The target is Lipocalin-2 1 from Amblyomma: MTMSCSQALWAIVLIAMCSNIGNGNELQDNGNNIDIRKAVNTTEKLWLFWQTYRNGFDMCGNGICIKVNETCIYNMKINITEKEYYFNQTITWIGKDDTTNYRGTFKDGIDPPKSMEVTEITEDPSDASFSGDDGQHQTWTLGYLEEIDGRCMVFSIGELDNEIKNVLGTCDMYIKGTPKESDPPPGCREFFEKRCNVTKIFQPYTKACIKATDSAVASGDSNHLQP

The starting design is a minibinder of 91 residues: EDEDEDEDEEEEEEEYERKAEKLLEESDEAAEDEDLTAEDFVEILHDILKEYLELFSKMKNKRYTKRKMFSDPEFREKYGDSLKALYLKVR

This is the structural model for those sequences.
């Protein structure tokens, strides 16, 4: 019998403290053996599948707020080098897609790198002088990469947690290529559930995303500067 | 201290405020237009919010997200009612 999500989180903490971190095949933190460049270096869409936080914003007026969710979120590689990763992220909100360009700069000091600093970029040079400190400046740290196909990966996200940067707590799970009904794969699921702060799991992906996203990608070029 | 620099900042701030007021008028006019379809409202709302996000980021000289903008008390007070009314047309 599987334990409940909250009981599984308790068991994960105890196992990690008892050095059980390295016992699972791909469930342990394989950050020393994984390369964030290999994880993101693909021509396929990376679908944001699970998150520990809600993607969206609240439209408020007259003291009443309406929640607007951002869904169908995926990344496409634009270019990658040994030091930098350029990609765009497409989201759907209020029935329409928005695409934003990002630059990831791989961190020095660990080889292969497992972290990158992600900053929004724009075509407008005056916007390039903006500080991105207010929520557009994130550190992504790869904590898990499915070894066989690299099809599923989990990042810890710094700067979304207002307390302290860490590789635990705030997480994004991406799936490479069209997600399957059996997703997330067991190892990726177990890592996310054991190593992330999973009070609630949000899933911005649904099967309906495939048709809308395919049409937007086929259009090819995006001038969107909005997230 | 160059007075020309001070005058340029005032003109730029006034231009941003005029653009923000024009967007508010566009939002209110769209919400009252009985000929628009739900798809029209989606496009209009996306365009207006995109313009507000760009404009507000320039006015504050900081990169804003939709979440940050809608959390800003000044933005909520001035534009929130109009944008929410427009959103309710989207269904």
């Amino acid at each position: 019998m599987t334990m409940s999500c909250s009981q599984a989180l308790w068991a994960i903490v105890l196992i990690a403290m008892c050095s059980n971190i390295g016992n699972g095949n791909e469930l342990q933190d394989n950050g020393n053996n994984i390369d964030i460049r290999k994880a993101v270096n693909t021509t396929e869409k990376l679908w944001l599948f699970w998150q520990t936080y809600r993607n969206g914003f609240d439209m408020c007026g007259n003291g009443i707020c309406i929640k607007v969710n951002e869904t169908c979120i995926y990344n496409m590689k634009i270019n990658i080098t040994e030091k930098e990763y350029y990609f765009n992220q497409t989201i759907t909100w209020i029935g329409k897609d928005d695409t934003t360009n990002y630059r990831g700069t791989f961190k020095d000091g660990i080889d292969p790198p497992k972290s990158m600093e992600v900053t929004e970029i724009t075509e407008d040079p005056s916007d390039a002088s903006f500080s991105g400190d207010d929520g557009q400046h994130q550190t992504w740290t790869l904590g898990y990469l499915e070894e066989i196909d690299g099809r599923c990966m989990v990042f810890s996200i710094g700067e979304l947690d207002n307390e302290i940067k860490n590789v635990l707590g705030t997480c994004d799970m991406y799936i490479k290529g069209t997600p399957k009904e059996s997703d997330p794969p067991p190892g990726c699921r177990e890592f996310f559930e054991k190593r992330c702060n999973v009070t609630k799991i949000f899933q911005p992906y649904t099967k309906a995303c495939i048709k809308a996203t395919d049409s937007a990608v086929a259009s090819g070029d995006s001038n969107h500067l909005q997230p | 201290e160059d007075e020309d620099e001070d005058e340029d900042e005032e003109e730029e701030e006034e231009e941003y405020e005029r653009k923000a007021e024009k967007l508010l008028e566009e939002s209110d006019e769209a919400a009252e237009d009985e000929d628009l379809t739900a798809e029209d409202f989606v496009e209009i709302l996306h365009d207006i919010l995109k313009e507000y996000l760009e404009l507000f980021s320039k006015m504050k000289n900081k990169r804003y997200t939709k979440r940050k903008m809608f959390s800003d008390p000044e933005f909520r007070e001035k534009y929130g009612d109009s944008l929410k009314a427009l959103y309710l047309k989207v269904r």

The site lies mostly on the target's strands, where nonpolar Phe57, Met59, Ile66 and Trp93 sit among charged residues such as Glu70 and Lys96. The binder meets it mainly with helices 2, 3 and 4. Every structure and outcome here is a computational prediction, and none comes from an assay. Each trial makes replacements in the parent, the best design so far, and is compared with it.

Is the Lys84Val variant a stronger binder?

Prediction: Yes, stronger, and it becomes the parent. On helix 4, lysine hydrogen-bonds to the backbone of target Gly61 and lies against Gly61 and Ile66. Valine gives up that bond but also reaches the target's Met59, Cys60 and Ile64. A compact, uncharged side chain probably suits this greasy patch better.

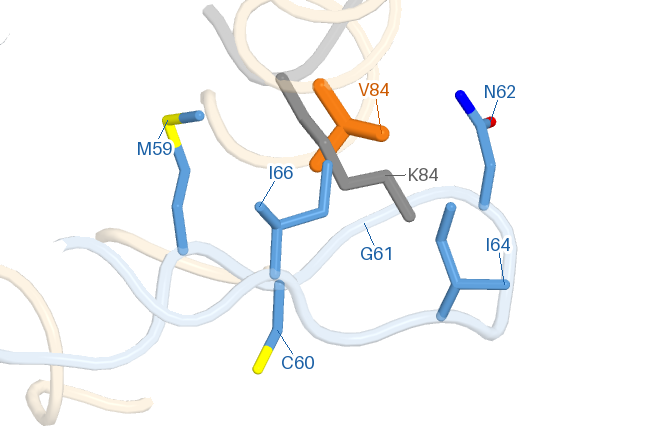
Lys84Val beside target Met59, Ile64 and Ile66, with the old side chain gray, the new one orange and target residues blue. In every panel, a dashed line is a polar contact in that particular model; the text counts only contacts that most of the models share.

Does the Phe70Val, Arg76Phe variant bind less well than the parent?

Prediction: Yes, far less well. Phe70 on helix 3 covers target Phe57 and Met59, whereas the smaller valine reaches only Phe57. On helix 4, Arg76 rests on target Cys60, which phenylalanine only grazes, and the binder shifts. Lost packing may explain the drop, but either replacement could be responsible.

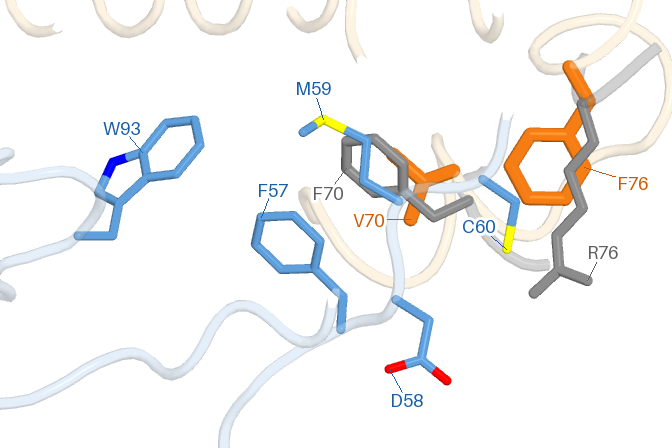
Phe70Val and Arg76Phe with target Phe57, Met59 and Cys60.

Is the Lys66Tyr, Lys68Glu variant predicted to bind more strongly?

Prediction: No, it appears comparable, so the parent stays. Both positions are on helix 3. Tyr66 keeps lysine's packing against target Phe57 and Trp93 but loses its salt bridge to target Glu70. Glu68 gives up a contact with target Glu163. In this combination, the salt bridge seems dispensable.

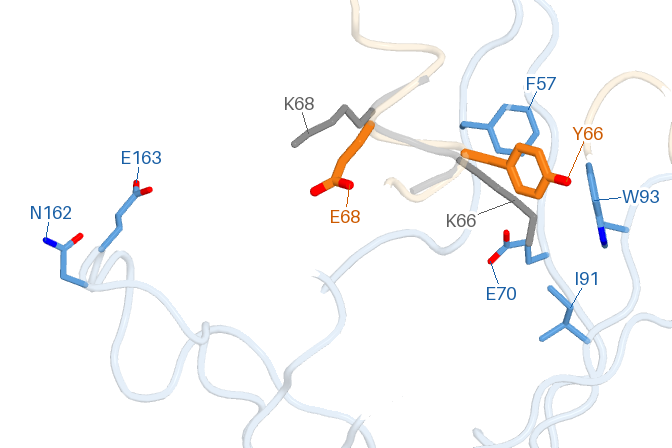
Lys66Tyr and Lys68Glu with target Phe57, Glu70, Trp93 and Glu163.

Is the His46Phe variant a stronger binder?

Prediction: No, it binds about as well and is not kept. On helix 2, either ring sits against the target's Trp93, Ile94, Lys96 and Asp98. Phenylalanine cannot make histidine's hydrogen bond to Trp93, which suggests that filling this space matters more than the bond.

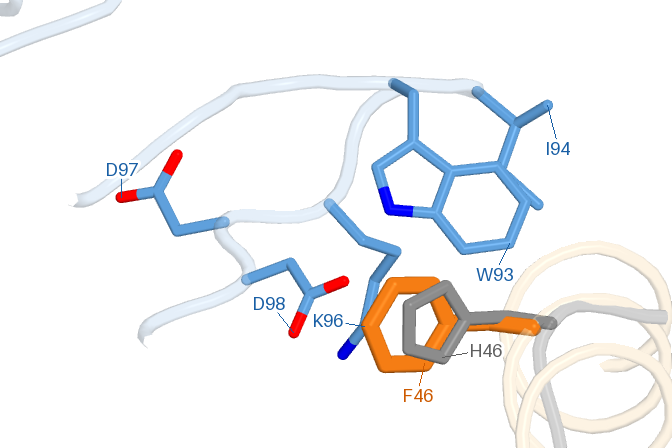
His46Phe with target Trp93, Ile94, Lys96 and Asp98.

Does the Lys68Arg variant bind less well than the parent?

Prediction: No, about as well, and the parent is unchanged. Arginine keeps the contact with target Glu163 and adds a salt bridge to target Asp161. Charge pairs that compete with water often yield little, which may be the case on this acidic loop.

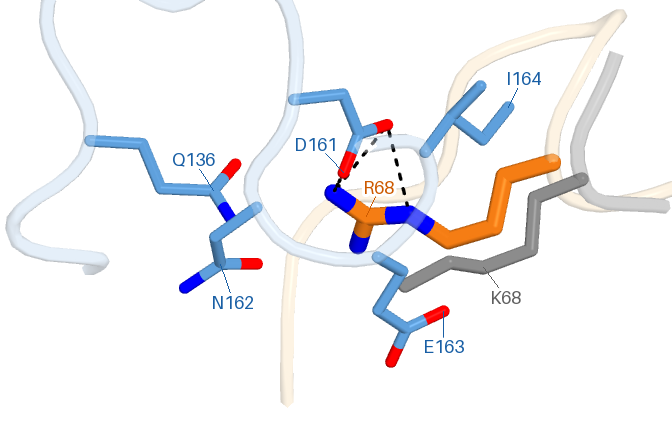
Lys68Arg with target Asp161 and Glu163.

Is the Arg63Trp, Ser71Ala variant predicted to bind more strongly?

Prediction: No, it appears to bind more weakly. From a binder loop, Arg63 forms a salt bridge with target Glu120 and leans on target Gln136. Tryptophan loses both and only brushes target Asp134. On helix 3, Ala71 drops serine's faint contact with target Glu163. Losing arginine is the likelier cause, though this trial cannot separate the two.

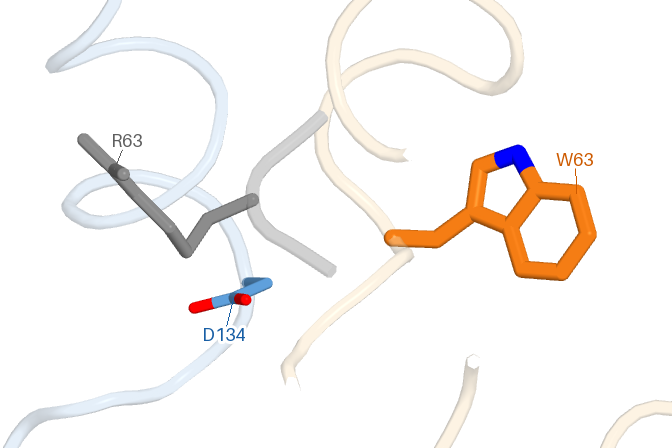
Arg63Trp near target Asp134, with the old binder laid onto the new pose.

Is the Gly80Phe variant a stronger binder?

Prediction: No, it is a far weaker binder. Gly80 on helix 4 lightly touches target Cys60 and Gly61, and with phenylalanine there is no reliable placement of the binder. A bulky ring probably cannot fit where the helix passes so close to the target.

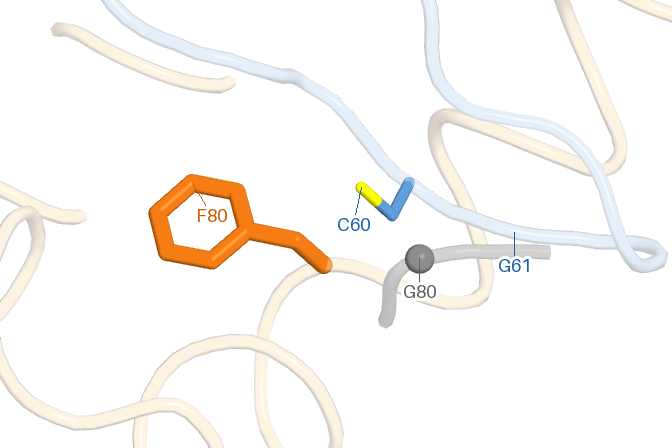
Gly80Phe with target Cys60 and Gly61, the variant laid onto the parent's pose.

Does the Arg67Gln, Phe70Leu variant bind less well than the parent?

Prediction: Yes, far less well. Arg67 on helix 3 hydrogen-bonds to the backbone of target Arg54, pairs with target Asp161 and rests on target Ile164. Glutamine lacks its charge, while leucine lacks the ring that covers target Phe57 and Met59. The variant's pose is too uncertain to show new contacts, and either loss could matter.

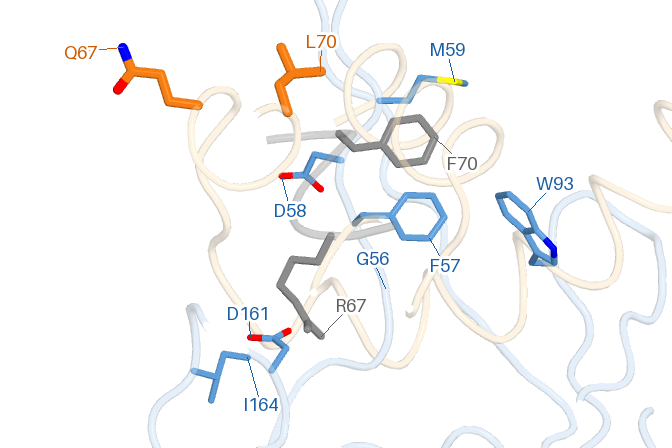
Arg67Gln and Phe70Leu with target Phe57, Met59 and Asp161, the variant laid onto the parent's pose.

Is the Arg67Leu variant predicted to bind more strongly?

Prediction: No, it appears to bind much more weakly. Leucine lies against target Phe57 and Ile164 but can make neither the backbone hydrogen bond nor the salt bridge, and the binder shifts. Because this replacement comes alone, it suggests that arginine's charged tip helps hold the pose.

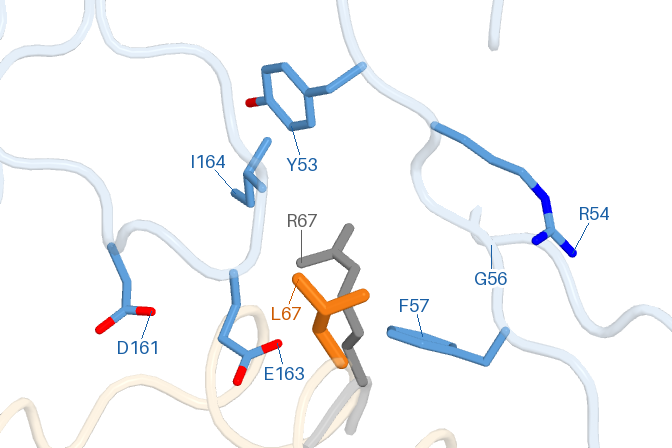
Arg67Leu with target Arg54, Phe57, Asp161 and Ile164.

Is the Leu83Asp, Val84Leu variant a stronger binder?

Prediction: No, it is far weaker. The binder takes a different pose, in which Leu84 meets target Phe57 instead of valine's patch. Its helix 4 neighbor, Asp83, trades leucine's slight contact with target Met59 for a salt bridge to target Arg54, but sits near the like charge of target Asp58. The added charge, the larger side chain at 84, or both may be responsible.

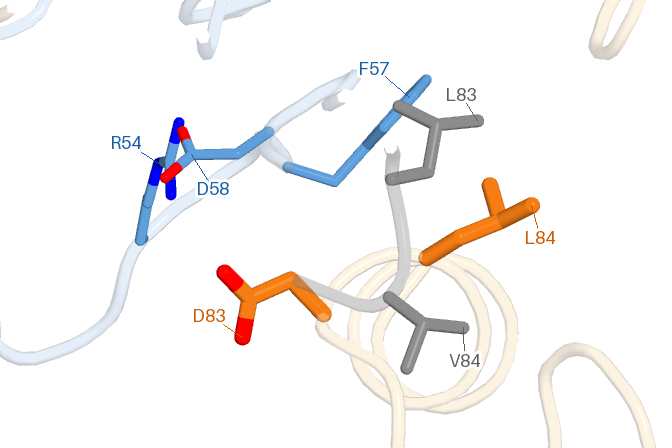
Leu83Asp and Val84Leu with target Arg54, Phe57 and Asp58, the old binder laid onto the new pose.

Does the Leu49Ile, Ser57Thr variant bind less well than the parent?

Prediction: No, it binds better and becomes the parent. On helix 2, Ile49 keeps leucine's contact with target Trp93, though not with Ile94. Thr57 reaches target Phe130, where serine has no stable contact. Threonine's extra methyl group may help, as may a subtle repacking around Trp93, so neither replacement can take the credit alone.

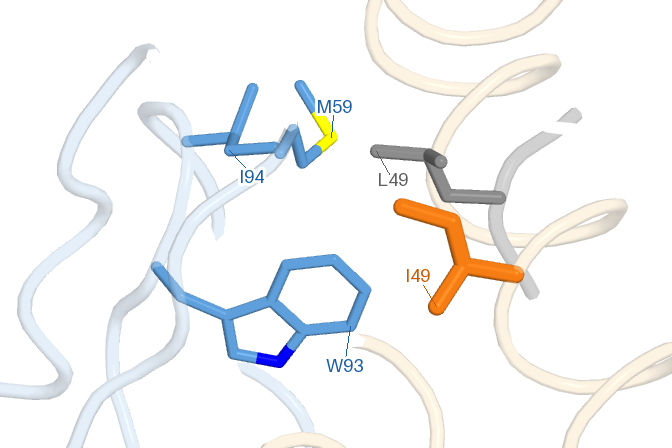
Leu49Ile with target Met59, Trp93 and Ile94.

Is the Val42Lys variant predicted to bind more strongly?

Prediction: No, it appears comparable and is not carried forward. On helix 2, valine touches target Lys96, while lysine lies against target Ile94. Its long hydrocarbon stem may stand in for valine's packing.

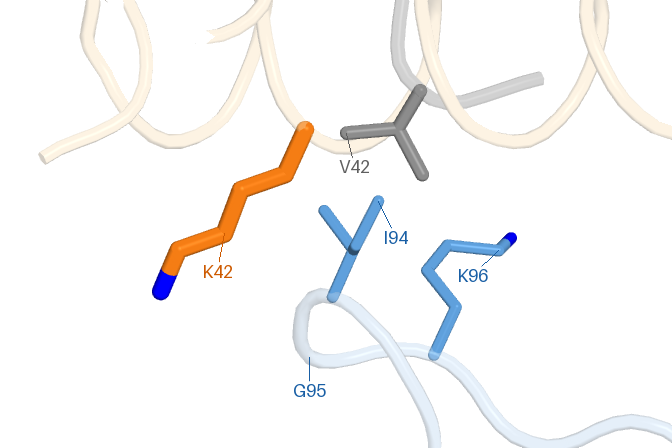
Val42Lys with target Ile94, Gly95 and Lys96.

Is the Lys68Glu variant a stronger binder?

Prediction: No, it binds about as well, so the parent stays. In this parent, Lys68 only skims target Asn162 and Glu163, and glutamate makes no lasting contact. With lysine, arginine and glutamate all faring alike, the position seems peripheral.

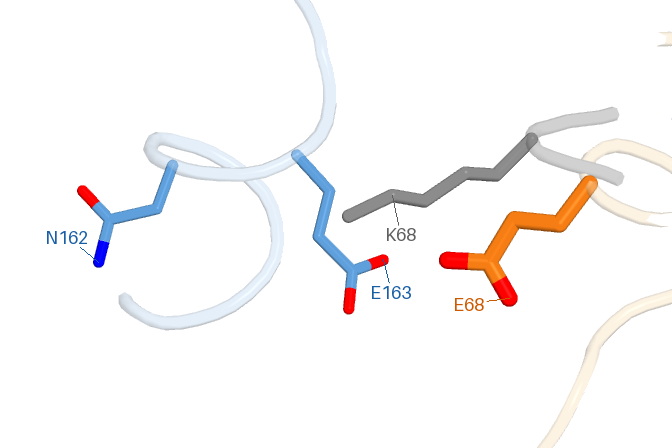
Lys68Glu with target Asn162 and Glu163.

Does the Ile49Asn variant bind less well than the parent?

Prediction: Yes, far less well. Isoleucine sits against target Trp93, whereas asparagine leaves the binder without a dependable pose. Leucine and isoleucine both serve here, so this spot probably needs a nonpolar side chain and does not suit a polar amide.

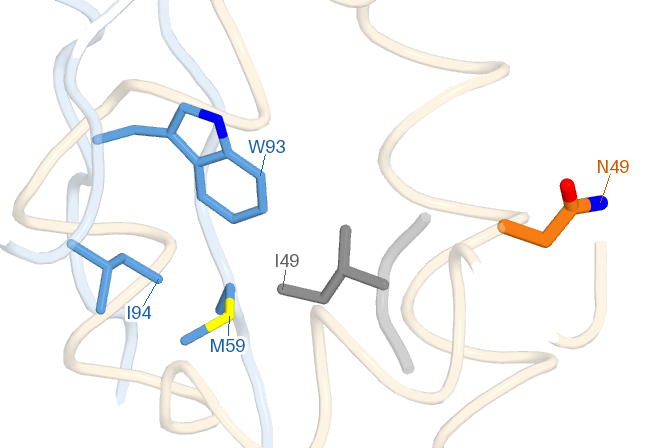
Ile49Asn with target Met59, Trp93 and Ile94, the variant laid onto the parent's pose.

Is the Glu43Lys variant predicted to bind more strongly?

Prediction: No, it appears to bind much more weakly. Glu43 on helix 2 lies along target Lys96 and forms a salt bridge with it. Lysine makes no steady contact, and nearby binder His46 loses its hydrogen bond to the backbone of target Trp93. Exchanging attraction for repulsion is the likely cause.

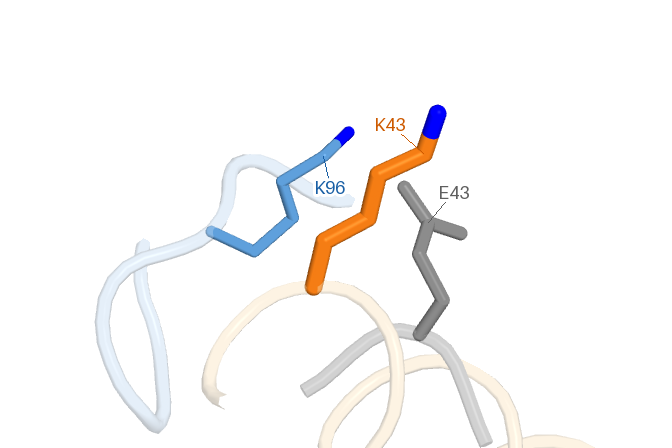
Glu43Lys with target Lys96.

The best design carries Lys84Val, Leu49Ile and Ser57Thr. It has a confidently modelled interface and is predicted to bind far better than the starting design: EDEDEDEDEEEEEEEYERKAEKLLEESDEAAEDEDLTAEDFVEILHDIIKEYLELFTKMKNKRYTKRKMFSDPEFREKYGDSLVALYLKVR

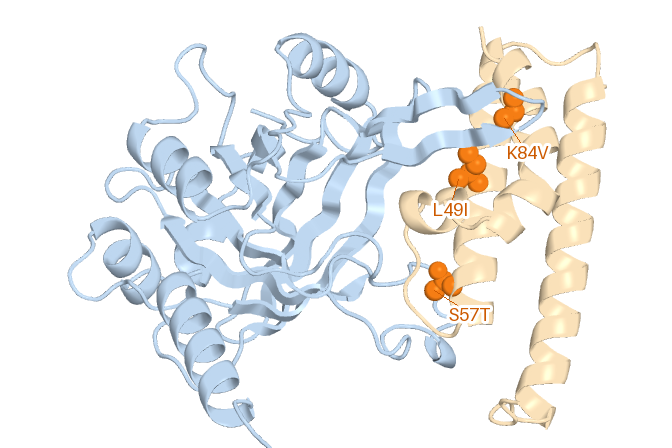
The final complex, with the target pale blue, the binder pale orange and the side chains that differ from the start as orange spheres.

For this target, the predictions favor nonpolar packing held in place by well-positioned charges. They favor compact valine at binder position 84 against the target's Met59, Ile64 and Ile66, a nonpolar side chain at 49 against target Trp93, and minimal bulk at 80. Binder Glu43 should face target Lys96, and binder Arg67 should face target Asp161. Evidence from paired replacements also supports the binder's Phe70, Arg63 and Thr57, with less certainty. Positions 42, 46, 66 and 68 appear tolerant of the replacements tried. The predictions argue against a large ring at 80, a polar amide at 49, a positive charge at 43 and an uncharged side chain at 67.